Substitutions in a minibinder against an S4 domain-containing protein

The target is an RNA-binding S4 domain-containing protein from bacteria of the Telluria group.

Target sequence: MSDVRIDKWLWAARFFKTRQLAIDAIDKGKVKLSSGERIKPSRNAKLGERLHIDNGADEWDVLVVGISGKREGAPIARLLYEESEESLARRAALIERKKLFPEPFADNKGRPTKRDRRAWERATTK

The starting design is a helical minibinder of 66 residues: PSPYRIMTREILDELERRVTHPLFIAAVELYKRELREARSEAALERLYRQAVRLFDIFLEYLRENQ

The two are predicted to dock like this:
């Protein structure tokens, strides 16, 4: 498993346009553990860490779920992190999730019906 | 077994058959491991949402890499 510095990870995840911008943000305390603890740019990114990131335009609360030092397209960058559950749930609710995966558990607290499974299976076949 | 477990497994199996990028492969493998280890309905529901998100990201990736 390769080590990737947090400054390089931030750039690869597309939070900053350049690695130097990521380094500068870390040094200014704009990137830190969600606990509030400050970090060094040379700290390795670690699966399961939760980061607070202020990239100037927005503030992000993310969980590190992938490690890479390569800056690829936006879908690949999104594989490196998860936003807060509120953001994730809002996006899932907005799009096809409700249409394809109705909320079958409203009355039964998380137990989908057999009908719901078949609907999902039809929607996800090749 | 929980319907969340069944639905999550089906999403991950479909992804496993299609993904080629190492990061997608790693995400699928991680989520499959977490699915095997999950003990609560809340954890299973979270994994289901993660799998759906991963599937949506994969569809966007395919559109960008046609």
């Amino acid at each position: 498993m390769s080590d990737v510095r947090i400054d390089k990870w931030l750039w690869a995840a597309r939070f900053f346009k350049t690695r130097q911008l990521a380094i500068d943000a870390i040094d200014k305390g704009k990137v830190k553990l969600s606990s509030g603890e400050r970090i060094k740019p040379s700290r390795n990114a670690k699966l399961g860490e939760r980061l607070h990131i202020d990239n100037g335009a927005d503030e992000w609360d993310v969980l590190v779920v992938g490690i890479s030092g390569k800056r690829e397209g936006a879908p690949i960058a999104r594989l490196l992190y998860e936003e807060s559950e509120e953001s994730l749930a809002r996006r899932a609710a907005l799009i096809e999730r409700k249409k394809l995966f109705p909320e079958p558990f409203a009355d039964n607290k998380g137990r989908p019906t057999k009908r719901d499974r078949r609907a999902w299976e039809r929607a996800t076949t090749k | 077994p929980s319907p969340y477990r069944i639905m999550t497994r089906e999403i991950l199996d479909e992804l496993e058959r299609r993904v080629t990028h190492p990061l997608f492969i790693a995400a699928v493998e991680l989520y499959k491991r977490e699915l095997r280890e999950a003990r609560s309905e809340a954890a299973l529901e979270r994994l289901y949402r993660q799998a759906v998100r991963l599937f949506d990201i994969f569809l966007e990736y395919l559109r960008e890499n046609q």

The site centres on a short target helix bearing Pro75, Ile76, Arg78, Leu79 and Leu80, a largely nonpolar surface. Target Glu72 lies in the preceding loop, Tyr81 and Glu82 in the following strand, and Glu85 and Leu88 in the helix beyond. Every judgement of binding here is computed from the interface of a predicted structure, and nothing is measured. Each design is made from the best design so far and compared with it, and a substitution is carried forward only where stated.

1. The first design has arginine in place of Ala27, a residue of the binder's second helix with no consistent target contact. It is predicted to bind better, and Arg27 is carried forward. The binder shifts, and Arg27 lies against target Leu79, hydrogen-bonds to the backbone of Leu79 and Tyr81, and forms a salt bridge with Glu82. Binder Arg53 also pairs with target Glu85, while binder Ile57 leaves Leu79. Arginine probably helps by reaching polar groups that alanine cannot.

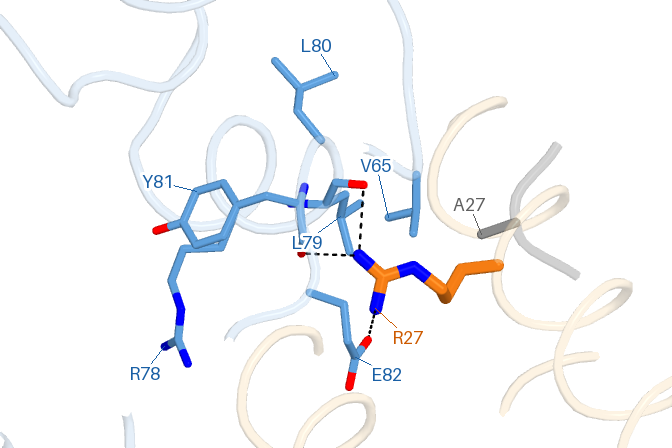
Arginine (orange) in place of Ala27 (gray), with target Val65, Arg78, Leu79, Leu80, Tyr81 and Glu82 in blue. In every panel, a dashed line is a polar contact in that particular model; the text goes by what most predictions agree on, which may be fewer bonds.

2. Glycine stands in place of Glu60, which sits in the binder's third helix, rests on target Pro75 and forms a salt bridge with Arg78. The result is a poorer predicted binder. Gly60 only grazes Pro75, and the salt bridge is gone. The cost may come from the lost contacts or from glycine's tendency to loosen a helix.

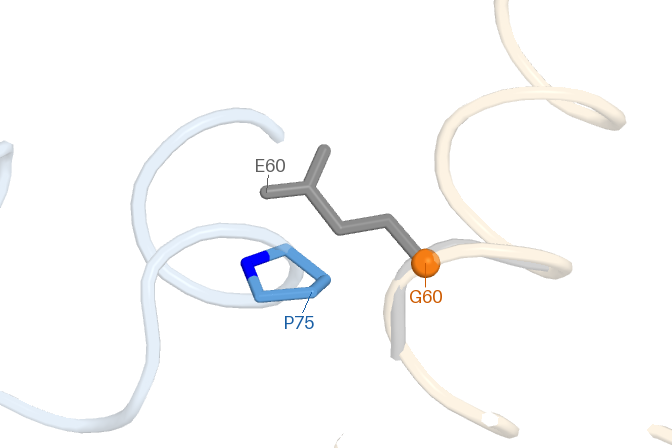
Glycine in place of Glu60 beside target Pro75, with the earlier binder overlaid on the new pose.

3. This design carries valine in place of Phe24, whose ring extends from the second helix onto target Ile76 and Leu79. It is predicted to bind far worse. The binder cannot be placed reliably, so its new contacts are unknown. Valine is plausibly too small to cover the same nonpolar surface.

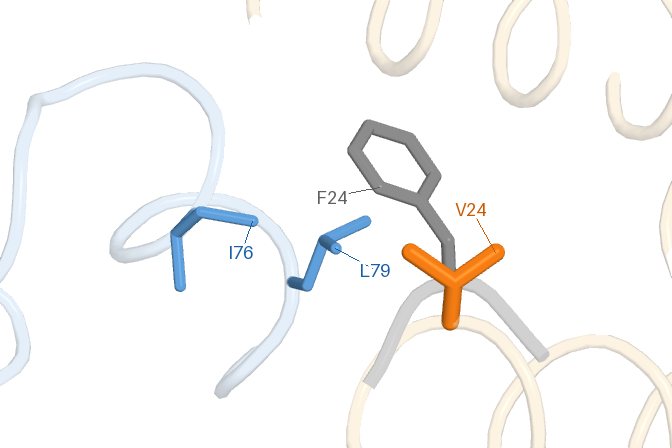
Valine in place of Phe24, with target Ile76 and Leu79.

4. Isoleucine is put in place of Glu60, the binder's partner for target Pro75 and Arg78. Predicted binding is about the same. In a shifted pose, Ile60 keeps the packing on Pro75 without a salt bridge. Taken with the glycine result, this suggests that side-chain bulk or helix stability matters more here than charge.

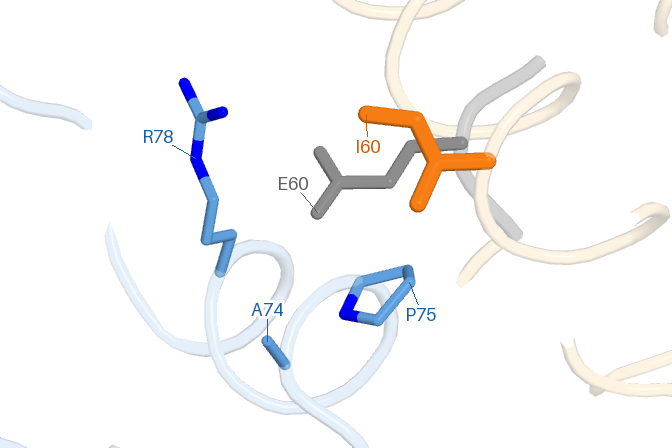
Isoleucine in place of Glu60, near target Ala74, Pro75 and Arg78.

5. Tyrosine in place of Phe24 adds a hydroxyl to the ring that covers target Ile76 and Leu79. This is a much poorer predicted binder. The binder moves, and Tyr24 retains Leu79 but loses Ile76. The hydroxyl may be hard to accommodate in a close, nonpolar fit.

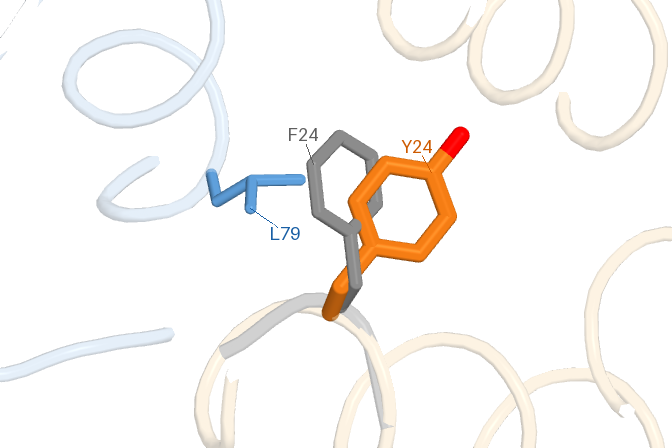
Tyrosine in place of Phe24 beside target Leu79, with the earlier binder overlaid.

6. The next substitution is asparagine in place of His21, a binder loop residue that hydrogen-bonds to target Glu72 and leans on Ile76. The design is predicted to bind far worse. Asn21 still meets Ile76 in an altered pose, but the hydrogen bond is absent, perhaps because the shorter side chain cannot reach Glu72.

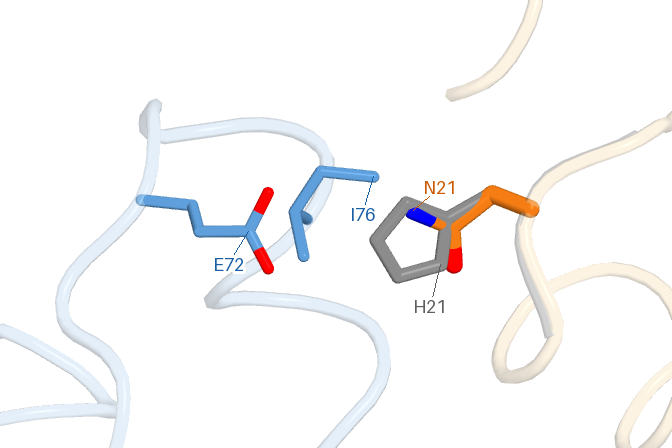
Asparagine in place of His21 near target Glu72 and Ile76, with the earlier binder overlaid.

7. Tyrosine goes in place of Leu54, a third-helix residue that only brushes target Leu79. A much poorer predicted binder results. Tyr54 presses against Leu79, but the binder shifts: its Arg27 loses the salt bridge to target Glu82, its Tyr31 the hydrogen bond to that residue, and its Arg53 the salt bridge to target Glu85. The larger ring appears to push these polar partners out of alignment.

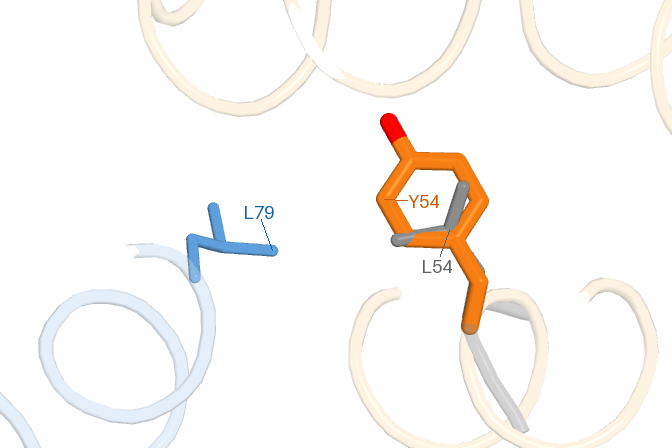
Tyrosine in place of Leu54 beside target Leu79, with the earlier binder overlaid.

8. This design has valine in place of Tyr61, which reaches from the third helix to target Pro75 and Ile76. It is predicted to bind much worse. Val61 touches the same residues and binder Ile57 gains contact with target Leu79, but binder Arg27 loses its salt bridge to Glu82. The smaller side chain may cover the patch less fully and seat the helix differently.

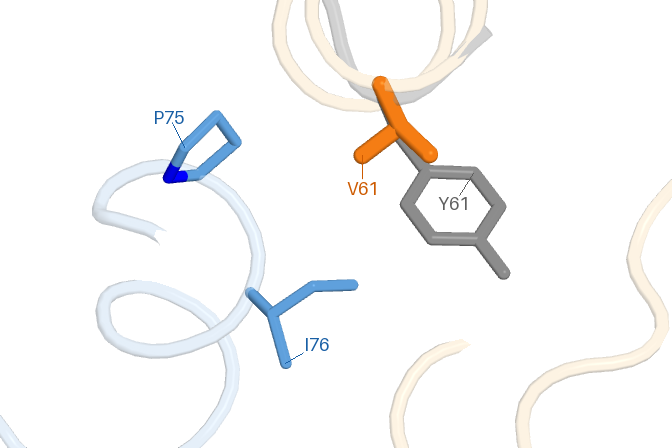
Valine in place of Tyr61 near target Pro75 and Ile76, with the earlier binder overlaid.

9. Tryptophan appears in place of Arg53, a third-helix residue that forms salt bridges with target Glu82 and Glu85 and rests on Leu88. Predicted binding is essentially unchanged. The binder repositions, with Trp53 lying against target Arg78. Either this packing compensates for the salt bridges, or they contribute little.

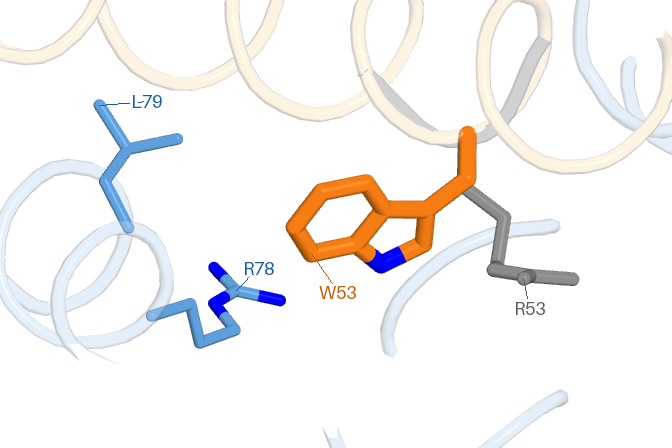
Tryptophan in place of Arg53 near target Arg78 and Leu79, with the earlier binder overlaid.

10. Valine in place of Arg53 removes the same charged neighbour of target Glu82, Glu85 and Leu88. The design is predicted to bind about as well as the best design so far. In a changed pose, Val53 nestles against target Leu88, Arg91, Ala92 and Ile95. Binder Arg49 picks up target Ala89 and Ala92, and binder Val52 meets Ile95. Nonpolar contacts seem able to stand in for charged ones here.

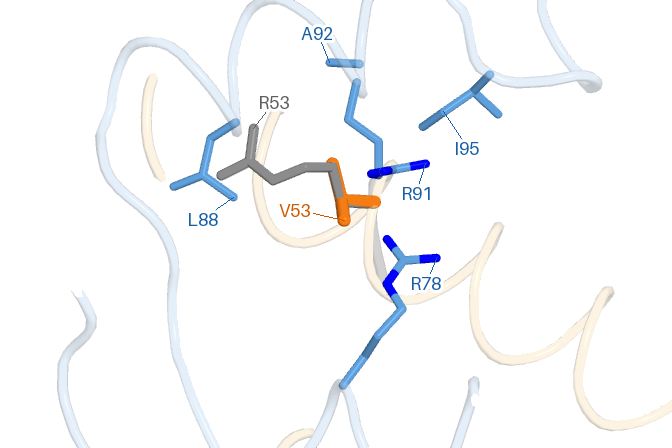
Valine in place of Arg53 with target Arg78, Leu88, Arg91, Ala92 and Ile95, and the earlier binder overlaid.

11. Methionine is put in place of Tyr61, the binder's ring over target Pro75 and Ile76. This design is a far poorer predicted binder. As with valine, the local contacts persist, binder Ile57 meets target Leu79, and binder Arg27 loses its salt bridge to Glu82. Nonpolar character alone thus appears insufficient, and the shape of the ring probably matters.

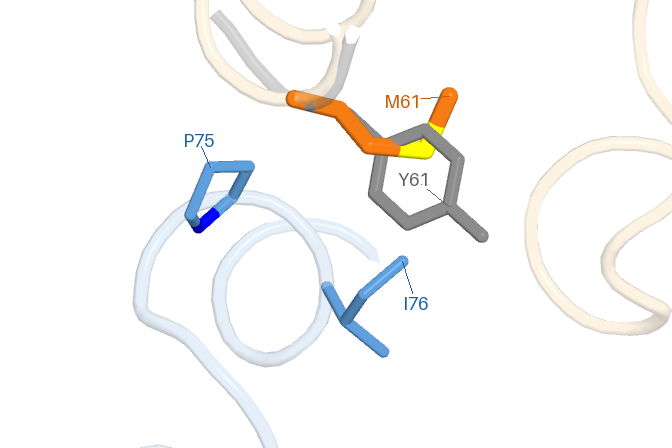
Methionine in place of Tyr61 near target Pro75 and Ile76, with the earlier binder overlaid.

12. Arginine stands in place of Phe55, a third-helix residue without lasting target contact. The design is predicted to bind better and becomes the best design so far, carrying Arg27 and Arg55 forward. The pose changes, yet Arg55 finds no regular partner on the target either. The contacts do not explain the gain.

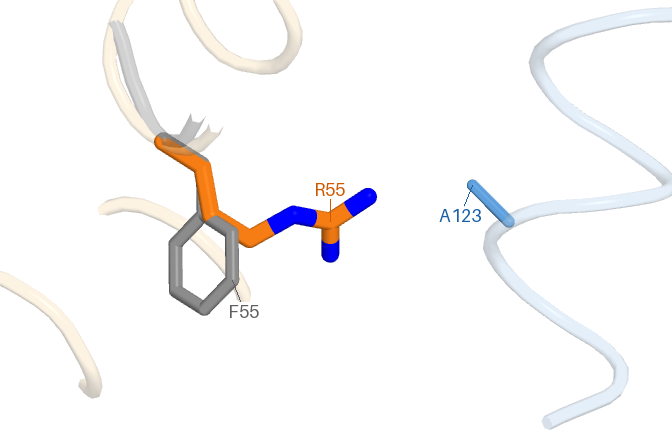
Arginine in place of Phe55, with target Ala123 and the earlier binder overlaid.

13. The substitution is histidine in place of Leu54, which lies at the fringe of target Leu79. The variant is predicted to bind far worse. His54 makes the same marginal contact, so the interface offers no clear cause. Considered with tyrosine, it suggests that a ring bearing polar atoms fits poorly in the space leucine occupies.

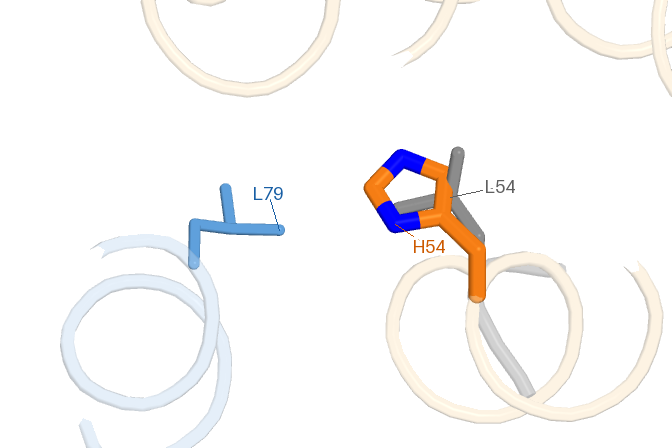
Histidine in place of Leu54, beside target Leu79.

14. Tyrosine goes in place of Leu23, a second-helix residue set against target Leu79 and Leu80. The outcome is a poorer predicted binder. Tyr23 keeps those contacts, adds target Ile76 and hydrogen-bonds to Ser68, while binder Ile57 gains Leu79. However, binder Arg27 loses a hydrogen bond to the backbone of target Arg78. Making room for the ring may cost more than the added contacts return.

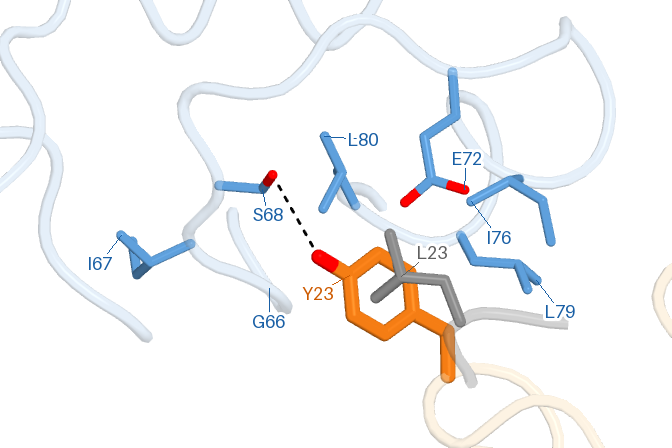
Tyrosine in place of Leu23, with target Gly66, Ile67, Ser68, Glu72, Ile76, Leu79 and Leu80.

15. Tryptophan in place of Phe24 enlarges the binder's ring at target Ile76 and Leu79. This design is predicted to bind worse. Like tyrosine, Trp24 holds Leu79 but not Ile76. Since smaller, more polar and larger replacements all fall short, the position probably depends on phenylalanine's particular fit.

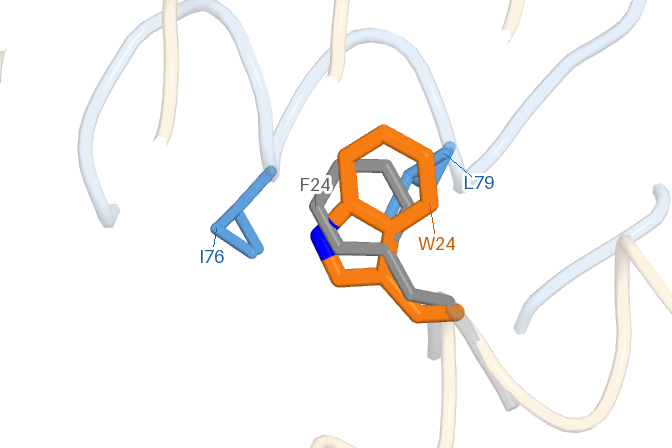
Tryptophan in place of Phe24, with target Ile76 and Leu79.

16. This design carries tryptophan in place of Tyr48, a third-helix residue with no persistent target contact. It is neither a better nor a poorer predicted binder to any clear degree. Although the pose shifts, Trp48 also stays out of the interface, which likely explains the tolerance.

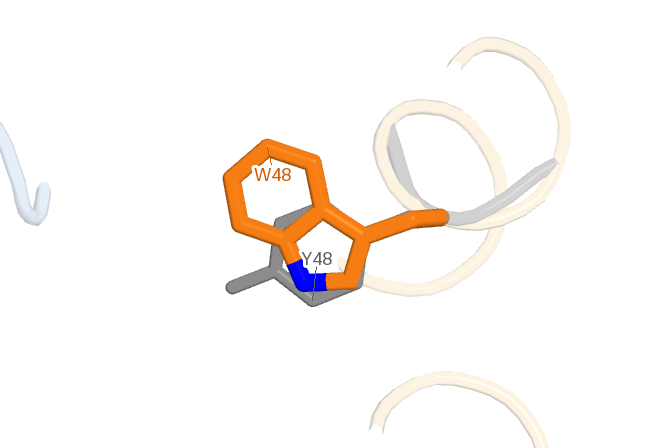
Tryptophan in place of Tyr48, with the earlier binder overlaid and no target residue near enough to show.

17. Methionine appears in place of Glu64, which touches target Pro75 from the end of the third helix. Predicted binding stays roughly level. Met64 keeps the contact, which presumably relies on the side chain's carbon atoms more than on charge.

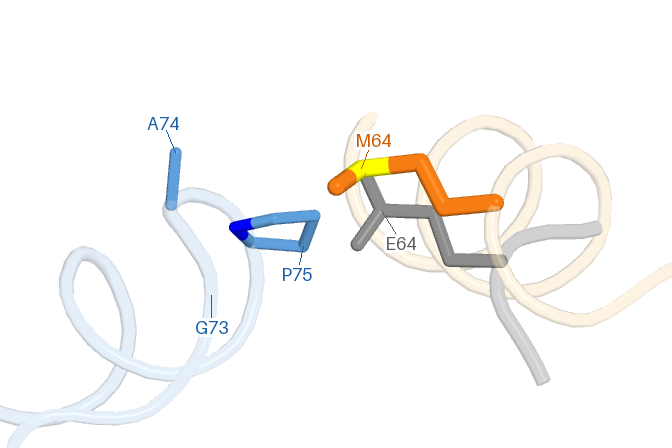
Methionine in place of Glu64, near target Gly73, Ala74 and Pro75.

18. Glutamate is put in place of Leu23, the binder's contact with target Leu79 and Leu80. The design is predicted to bind far worse. Glu23 lies against Ile76 and Leu79 but loses Leu80, and binder Tyr31 no longer hydrogen-bonds to target Glu82. Holding a charge against this nonpolar surface is probably costly.

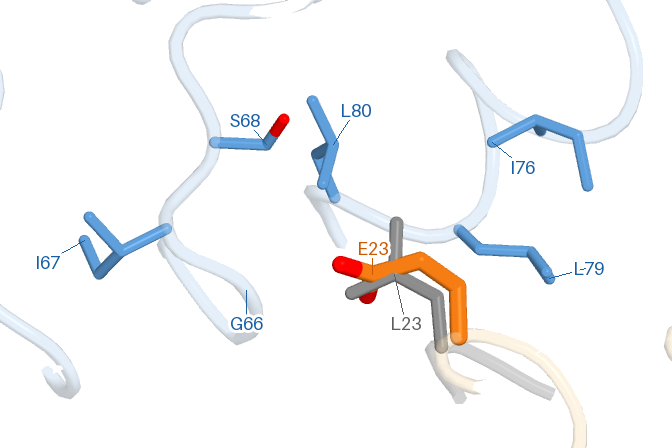
Glutamate in place of Leu23, with target Gly66, Ile67, Ser68, Ile76, Leu79 and Leu80.

19. Asparagine again stands in place of His21, the partner of target Glu72 and Ile76, now in a binder containing Arg55. It gives a poorer predicted binder, though by less than in design 6. Asn21 lacks the hydrogen bond to Glu72 and merely skims Ile76, supporting the inference that histidine's reach and ring are useful here.

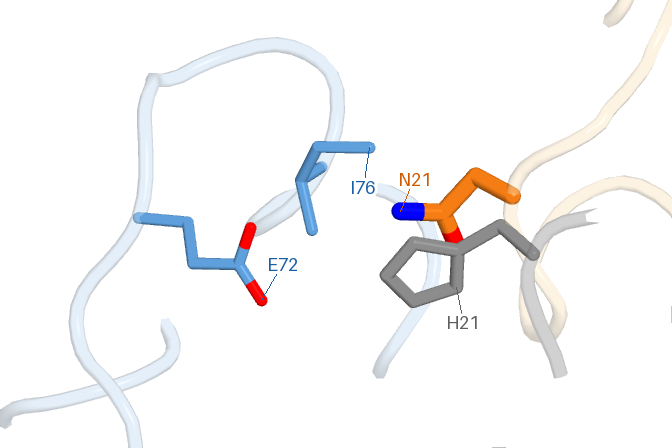
Asparagine in place of His21, with target Glu72 and Ile76.

The best design overall is design 12, with arginine in place of both Ala27 and Phe55. It is predicted to bind far better than the starting design, and its interface is modelled with confidence.

Final sequence: PSPYRIMTREILDELERRVTHPLFIARVELYKRELREARSEAALERLYRQAVRLRDIFLEYLRENQ

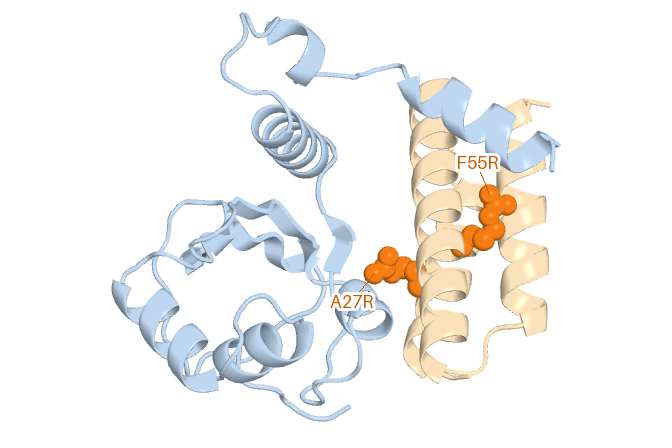
The whole final complex, with the target in pale blue, the binder in pale orange and the side chains that differ from the start as orange spheres.

The predictions favor a binder that fits closely over target Pro75, Ile76, Leu79 and Leu80, using leucine at binder position 23, phenylalanine at 24 and tyrosine at 61. They also favor polar anchors on either side of that patch. Binder His21 reaches target Glu72, while binder Arg27 engages the target backbone and joins Tyr31 and Gln50 around target Glu82. Leucine is preferred at binder position 54, and arginine over phenylalanine at 55, although neither makes substantial contact.

There is more freedom at the edges, where the binder accepts tryptophan at 48, tryptophan or valine at 53, isoleucine at 60 and methionine at 64 with little predicted change. The predictions disfavor a negative charge or bulky ring at 23, a different size or added hydroxyl at 24, asparagine at 21, polar rings at 54, glycine at 60 and loss of the ring at 61. Extra contacts are not favored when they come at the expense of the bonds that binder Arg27 makes to the target.